# Reading a nanobody interface with a sulfur carrier protein

The surface this nanobody covers is built around one helix of the target, along with the neighbouring loops and the edge of a strand. Acidic side chains lie near its start, beside a small nonpolar patch, and polar and basic ones follow further along. The target is the molybdopterin synthase sulfur carrier subunit from Acidobacteriota.

Target sequence: MRVQVLFFGVLRDLVGRASETLELDEDATVADVLEHYQSRIPKIREMLPSLALSVNQHYSGPGAVLGNGDEVALLPPVSGGACR

Starting nanobody: QVKLEESGGGLVQAGGSLRLSCAASGRTFSIAKTGWFRQTPGKERELVAAIYPGLDFTHYADSVKGRFTISRDNAKSTVYLQMNSLKPEDTAVYYCAARLPGRIDKYWGPGTQVTVSS

This is the structural model for those sequences.
């Protein structure tokens, strides 16, 4: 299946783009997205505990199951603010 | 270059327990995502549990939460699935799978049958 991954803040700079399509197995979760980027860009590994995660604009955990066409956002920490 | 071999399957009465083992060969086991899948006839293979060593995270399907526990022993290169409070609907072929970081394709074991009698 294919999902769209959105990058914000410093992640956008580290990945070099605002978004990309990622091909995953049918049983993939948000954790599989995180594992992909930490292995590709080692500096992201240090940020993982502090990232907020969303699927289709709803906050999610790494165990959220993904479907084809889902949108996964990787949100670096911000002080105090909550956004959708 | 990862080879997986399941063991521990068999016949058990409802309410009983089984422990599946998945022995891995290869030097990358400590960093590989490893999980258990199951398949019943006429249905798609489904994820049961997964362990993500790089993320210090475990995941369970809703149907098995609180009954199944995934764990691993890096010294033995083995992943375990402890299955408690088994139900007839848990009857399936259970497959071990592993995926190296940064890859999408999985290595699969041959599978082990678990049958839960009512």
């Amino acid at each position: 299946m294919r999902v769209q991954v959105l990058f914000f803040g410093v992640l956008r700079d580290l990945v070099g783009r605002a978004s990309e399509t990622l091909e995953l197995d049918e049983d993939a979760t948000v954790a599989d997205v995180l594992e992909h980027y930490q292995s590709r860009i080692p500096k992201i590994r240090e940020m993982l505990p502090s990232l907020a995660l969303s699927v289709n604009q709803h906050y999610s955990g790494p165990g959220a199951v993904l479907g084809n066409g889902d949108e996964v956002a990787l949100l670096p920490p911000v002080s105090g603010g909550a956004c959708r | 270059q990862v080879k997986l071999e399941e063991s521990g399957g068999g016949l058990v009465q409802a309410g009983g327990s089984l422990r599946l083992s998945c022995a891995a060969s290869g030097r990358t086991f400590s960093i590989a995502k490893t999980g258990w899948f199951r398949q019943t006839p006429g249905k798609e293979r489904e994820l049961v549990a997964a362990i993500y060593p790089g993320l210090d995270f475990t995941h369970y399907a809703d149907s098995v939460k609180g009954r199944f526990t995934i764990s691993r022993d890096n010294a033995k290169s083995t992943v375990y699935l402890q299955m408690n409070s088994l139900k007839p609907e848990d009857t399936a072929v259970y497959y071990c799978a592993a995926r190296l970081p940064g890859r999408i394709d999985k290595y699969w074991g041959p599978g082990t049958q678990v049958t839960v009698s009512s």

All structures and effects here are computed, not measured, and come from comparing predicted interfaces. Residues are numbered sequentially along each chain, with no antibody numbering scheme. Every substitution is in the binder, and each candidate is built on and compared with the current lead, the best design so far, which at first is the starting nanobody.

## CDR2 and the face of the helix

Phe57, in the binder's CDR2, rests against the target's Ala31, Pro62 and Gly63. Is a gain, a loss or no change predicted from F57S?

A loss. The model can no longer place the binder with confidence, so the new contacts are unknown. A small, polar serine probably cannot cover the nonpolar patch that the ring spans.

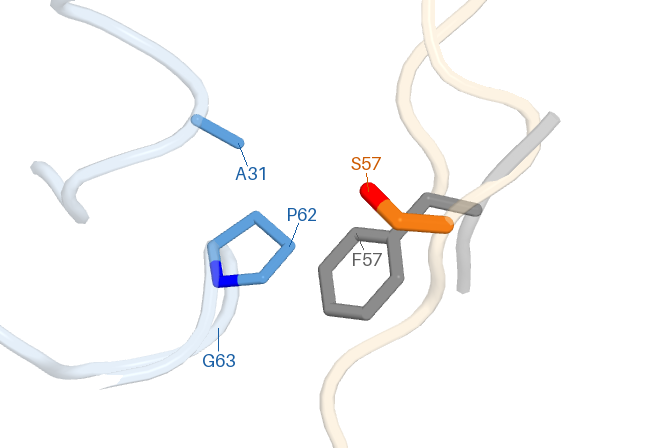
F57S beside the target's Ala31, Pro62 and Gly63, with the old side chain in gray, the new one in orange and target residues in blue. In every panel, a dashed line is a polar contact in that particular model; some don't hold up in repeat predictions, and the text doesn't count them.

The binder's Leu55, also in CDR2, sits against the target's Ala31 and Leu34. Would the binder be expected to bind better or worse after L55Y?

Worse, apparently, and no reliable binding arrangement emerges. Tyrosine is longer and more rigid than leucine and ends in a hydroxyl, so it may fit this nonpolar spot poorly.

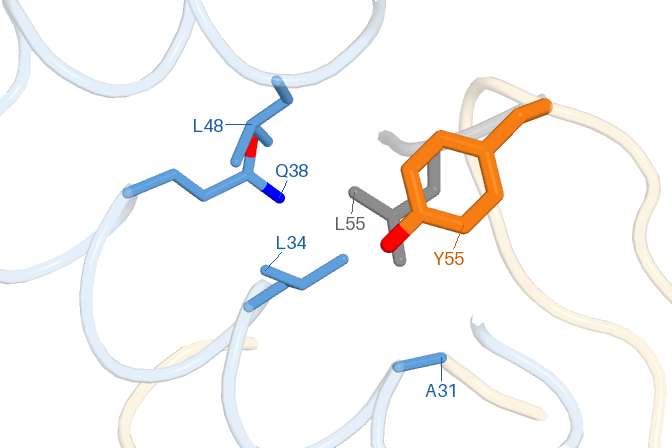
L55Y with the target's Ala31, Leu34, Gln38 and Leu48.

Gly54 of CDR2 only grazes the target's Gln38. How would you describe the predicted impact of G54R on binding?

Negligible, most likely, and the current lead stays. Arg54 makes a backbone hydrogen bond with Gln38, and both hydrogen-bonds to and lies against the target's Ser39. The binder's Ile104 also picks up the target's Asp25. These additions bring no clear benefit, perhaps because exposed polar groups are just as well served by water.

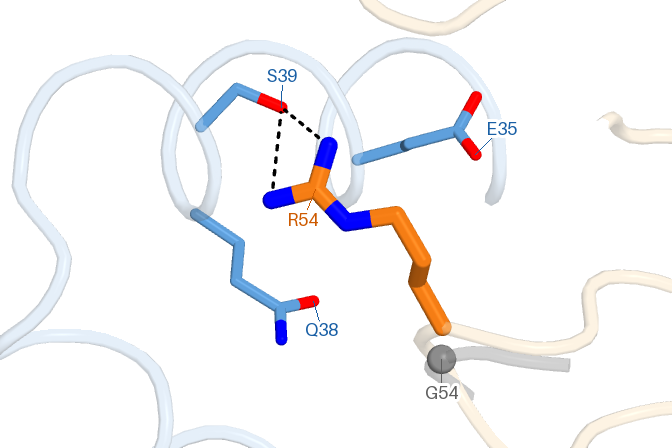
G54R with the target's Glu35, Gln38 and Ser39.

F57I replaces the ring lying on the target's Ala31, Pro62 and Gly63 with a branched hydrocarbon. Which direction does the predicted affinity move?

Downward, with the binder's position left uncertain. Isoleucine is strongly hydrophobic, so that property alone seems insufficient. The patch may need the breadth and flatness of a ring.

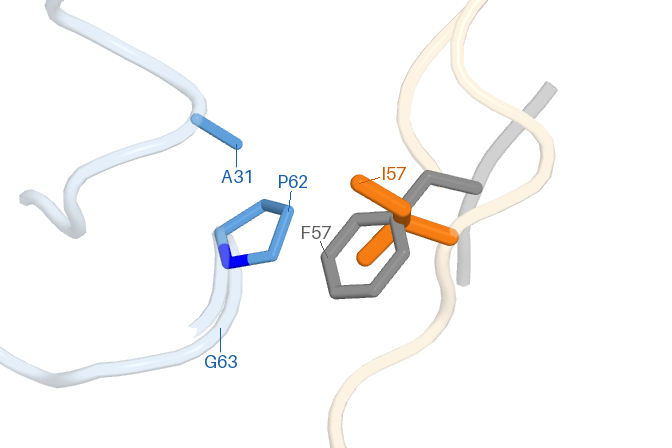
F57I with the target's Ala31, Pro62 and Gly63.

Tyr52 of CDR2 hydrogen-bonds to the target's Thr29 and Asp32 while pressing against Ala31 and Asp32. Does the model give a gain, a loss or no change from Y52L?

A loss, and it finds no dependable placement. Leucine keeps some nonpolar bulk, but its side chain cannot form hydrogen bonds. Losing the hydroxyl, the ring or both could be responsible.

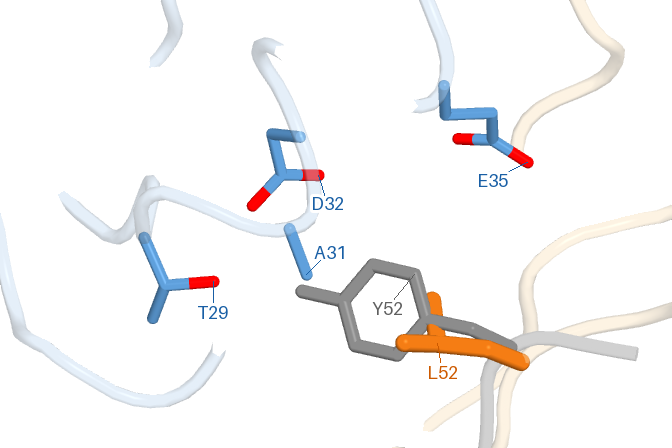
Y52L, laid onto the earlier design's pose, with the target's Thr29, Ala31, Asp32 and Glu35.

L55A shortens the side chain that meets the target's Ala31 and Leu34. Is binding predicted to be better or worse?

Worse, apparently, with no convincing model of the complex. A methyl group probably reaches too little of the patch. Since tyrosine also loses ground, the site seems to prefer something of leucine's size and shape.

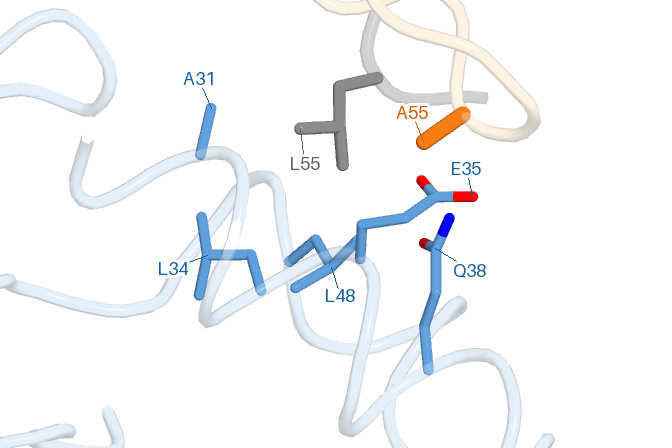
L55A with the target's Ala31, Leu34, Glu35, Gln38 and Leu48.

Y52D puts a carboxylate where the tyrosine engages the target's Thr29, Ala31 and Asp32. What is the expected impact on binding?

Negative, most likely, and how this candidate would sit is unresolved. Aspartate is probably too short to take over the tyrosine's contacts, and it would bring a negative charge near the target's own Asp32.

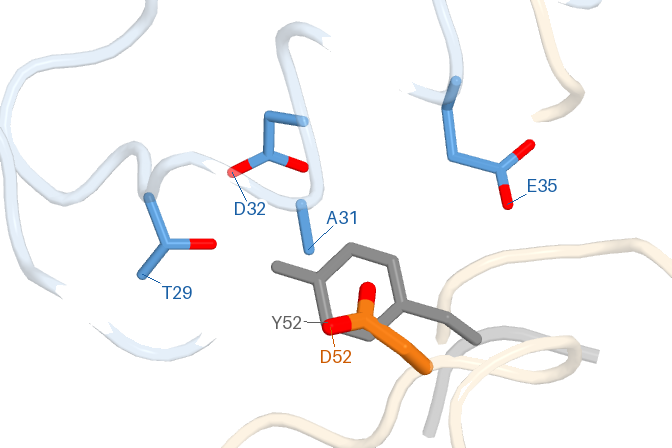
Y52D with the target's Thr29, Ala31, Asp32 and Glu35.

F57V offers the target's Ala31, Pro62 and Gly63 a compact nonpolar group in place of the ring. Which way does the computed affinity go?

Downward. As with isoleucine, the prediction settles on no trustworthy arrangement. Valine has even less reach, which fits the idea that the side chain must bridge the helix and the adjacent loop.

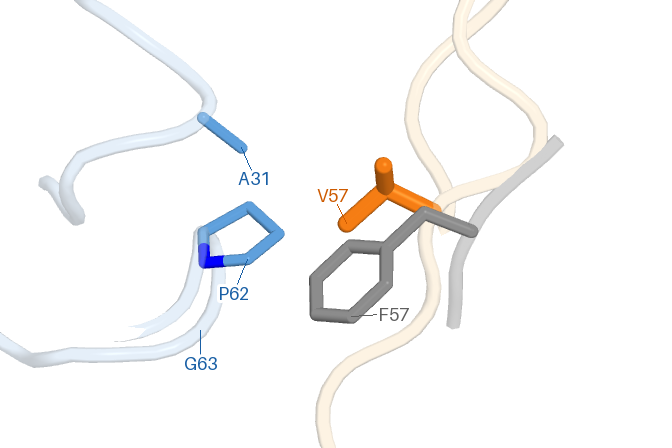
F57V with the target's Ala31, Pro62 and Gly63.

Y52R brings a positive charge to the position that contacts the target's Thr29, Ala31 and Asp32. Should we expect a gain, a loss or no change?

A loss, again without a well-defined complex. Arginine could in principle pair with Asp32, but complementary charge does not appear to be enough. Taken with leucine and aspartate, this suggests that the site favors a rigid ring holding a hydrogen-bonding group in place.

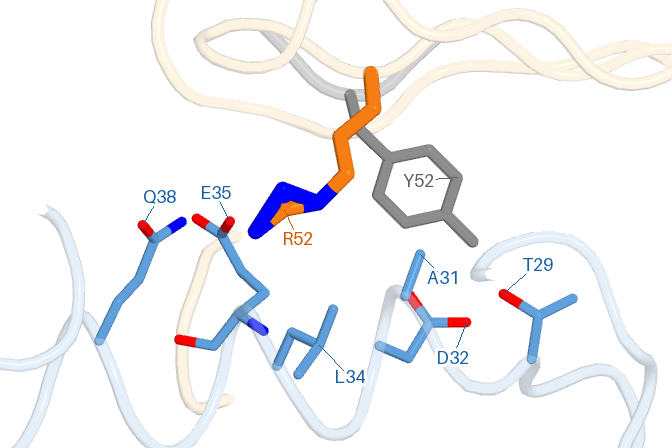
Y52R with the target's Thr29, Ala31, Asp32, Leu34, Glu35 and Gln38.

F57E swaps the ring over the target's Ala31, Pro62 and Gly63 for a flexible acid. Would the modelled binding be better or worse?

Worse, apparently, and the binder's location is in doubt. These target residues offer no positive charge to a carboxylate. Serine, isoleucine, valine and glutamate all lack an aromatic face, the simplest explanation for their shared outcome.

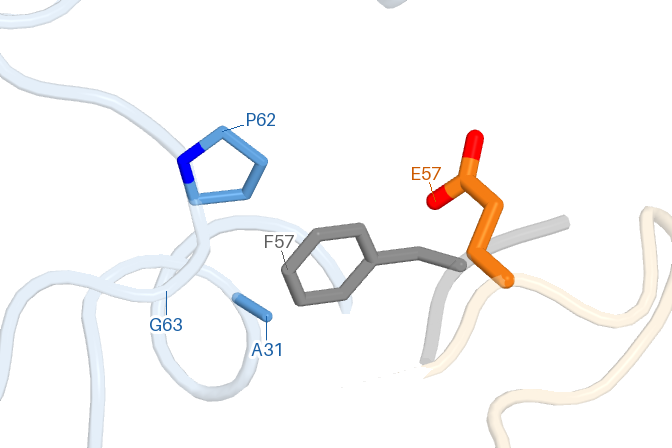
F57E, laid onto the earlier design's pose, with the target's Ala31, Pro62 and Gly63.

Pro53 of CDR2 makes no consistent contact with the target. How would you describe the predicted impact of P53L?

Positive, most likely, and large. This candidate becomes the current lead. Leu53 has no consistent contact either, but changes appear elsewhere: the binder's Ala32 meets the target's Glu35, its Lys33 forms a salt bridge with the target's Asp27, and its framework Leu47 rests on Asp27 too. The effect seems indirect. Proline restricts the backbone, so replacing it may let the loops settle differently, though leucine could also help by packing within the nanobody.

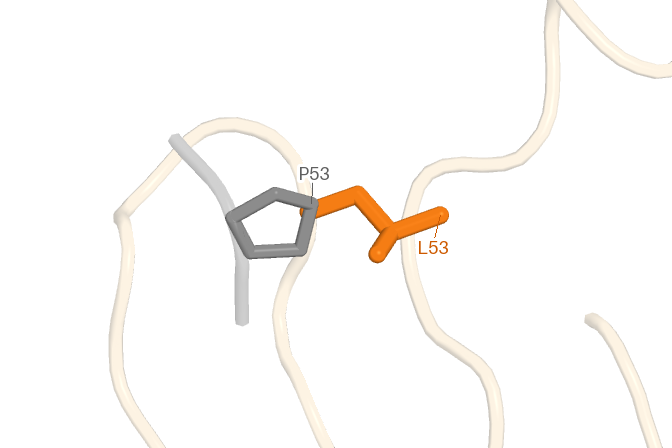
P53L, with no target residue close enough to be drawn.

## CDR3 and the far end of the helix

Gly102, in the binder's CDR3, just brushes the target's His36. Which direction does the predicted affinity move with G102I?

Upward, and the substitution joins P53L in the current lead. Ile102 lies against the target's His36, Ser39 and Arg40. Although these residues are polar, the histidine ring and the carbon stretches of the others offer surface that a hydrophobic side chain can cover, which probably accounts for the gain.

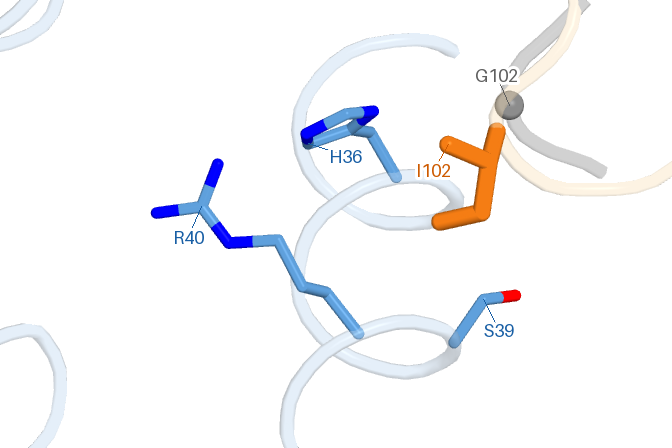
G102I with the target's His36, Ser39 and Arg40.

In the current lead, Gly54 has a backbone hydrogen bond with the target's Arg45, and Ile102 covers His36, Ser39 and Arg40. Is a gain, a loss or no change predicted from G54N/I102L?

A gain, and both substitutions are carried forward. Asn54 makes its backbone hydrogen bond with the target's Gln38 instead, Leu102 touches the same residues as isoleucine, and the binder's Leu47 loses contact with the target's Asp27. The contacts give no clear explanation, and because the substitutions arrive together, neither can be credited alone.

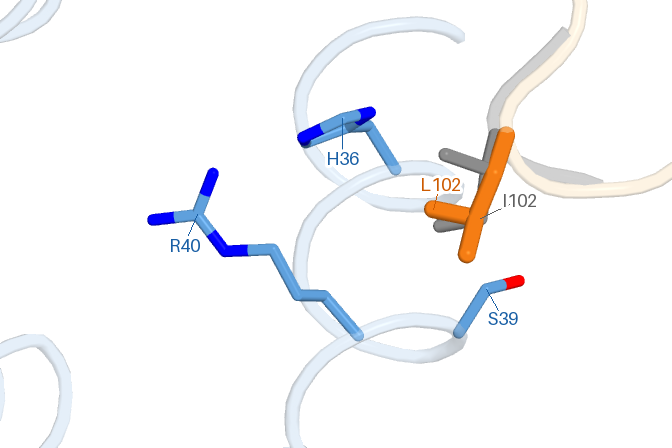
I102L with the target's His36, Ser39 and Arg40.

## The central patch and its acidic neighbours

The binder's Leu55 now rests on the target's Ala31, Leu34 and Glu35. Would binding be predicted to be better or worse after L55R?

Much worse, apparently. Arg55 keeps only the contact with Leu34 and forms no salt bridge with Glu35. The binder's Tyr52 gains contact with Glu35, and its Asn54 hydrogen-bonds to the target's Ser39, but these do not compensate. Like tyrosine and alanine, arginine probably fails to reproduce leucine's close nonpolar fit.

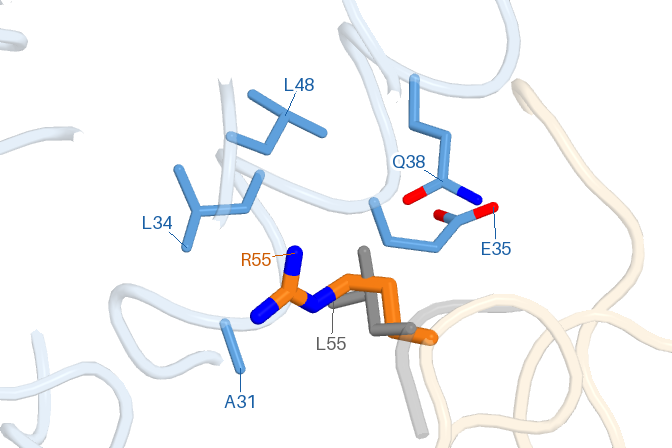
L55R with the target's Ala31, Leu34, Glu35, Gln38 and Leu48.

His59 of CDR2 lies against the target's Thr29, while Arg99 of CDR3 forms salt bridges with the target's Asp32 and Glu35. What impact on binding would you expect from H59Q/R99Y?

Strongly negative, most likely, so the current lead stands. Gln59 hardly reaches Thr29, and Tyr99 only skims the target's Asp25. The binder also loses the packing of Lys33 on Asp32, the backbone hydrogen bond from Asn54 to Gln38, and the salt bridge from Lys106 to Asp27. Removing a positive charge from this acidic area is a plausible cause, but its share cannot be separated from that of H59Q.

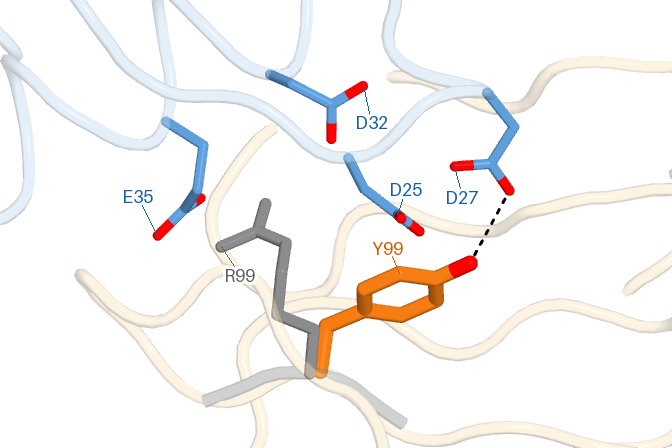
R99Y with the target's Asp25, Asp27, Asp32 and Glu35.

## Along the CDR3 loop

The binder's Leu100 has no lasting contact with the target. Where does the computed affinity go with L100E?

Nowhere; it stays about the same, and the substitution is not kept. Glu100 also stays clear of the target, while the binder's Leu47 regains its contact with the target's Asp27. The side chain probably points away from the interface, where a charge is easily tolerated.

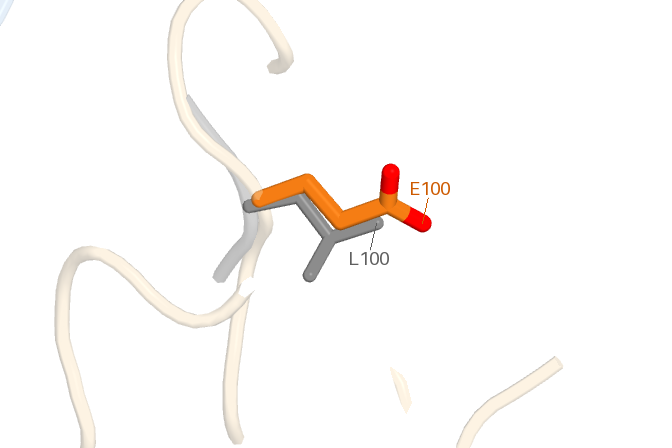
L100E, with no target residue close enough to be drawn.

The binder's Leu102 lies across the target's His36, Ser39 and Arg40. Does the prediction show a gain, a loss or no change from L102A?

A loss. Ala102 still touches His36 and adds a backbone hydrogen bond with the target's Glu35, but it no longer reaches Ser39 or Arg40. Glycine and alanine each trail a larger hydrophobic residue here, which suggests that covering this surface is what counts.

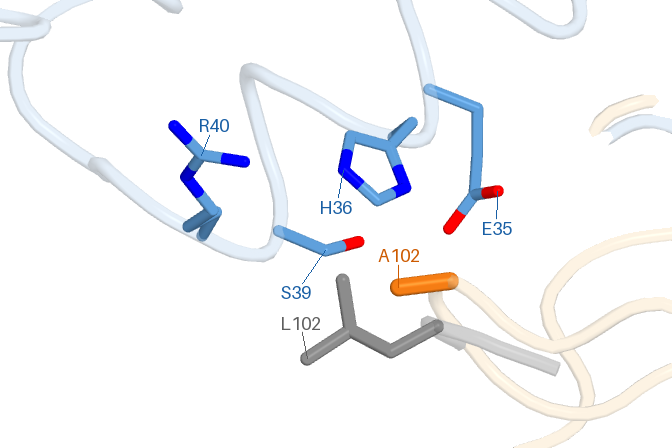
L102A with the target's Glu35, His36, Ser39 and Arg40.

## The whole interface

The best design overall carries P53L/G54N/G102L relative to the start. It is predicted to bind far better than the starting nanobody, and its interface is modelled with confidence.

Final nanobody: QVKLEESGGGLVQAGGSLRLSCAASGRTFSIAKTGWFRQTPGKERELVAAIYLNLDFTHYADSVKGRFTISRDNAKSTVYLQMNSLKPEDTAVYYCAARLPLRIDKYWGPGTQVTVSS

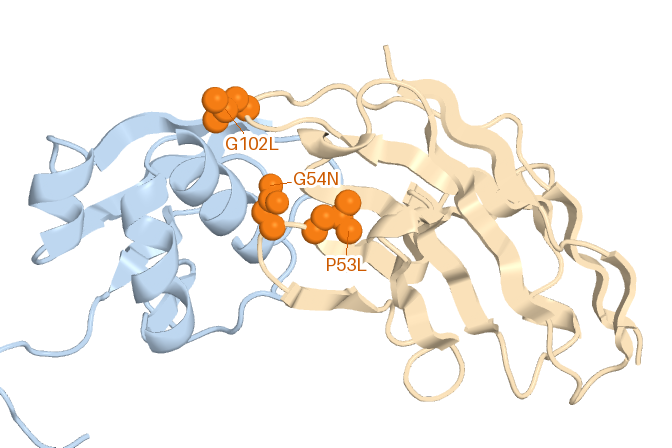
The final complex, with the target in pale blue, the binder in pale orange and the side chains that differ from the start as orange spheres.

The predictions favor keeping the CDR2 residues that surround the target's Ala31. Tyr52 supplies a ring and hydrogen bonds to Thr29 and Asp32, Leu55 gives a medium-sized nonpolar fit against Leu34, and Phe57 extends a flat face to Pro62 and Gly63. Every replacement tried at these positions lowers predicted binding.

On the acidic side, the favored design presents positive charges: the binder's Lys33 to the target's Asp32, Arg99 to Asp32 and Glu35, and Lys106 to Asp25 and Asp27. The evidence here is thinner, since only Arg99 is replaced, and only together with His59.

The predictions also favor leucine over proline at binder position 53, and a sizeable aliphatic residue at 102 to cover the target's His36, Ser39 and Arg40. Positions 54 and 100 appear more tolerant. What the predictions disfavor is shrinking residue 102, removing the ring at 52 or 57, changing the size or charge of residue 55, and giving up His59 and Arg99 together.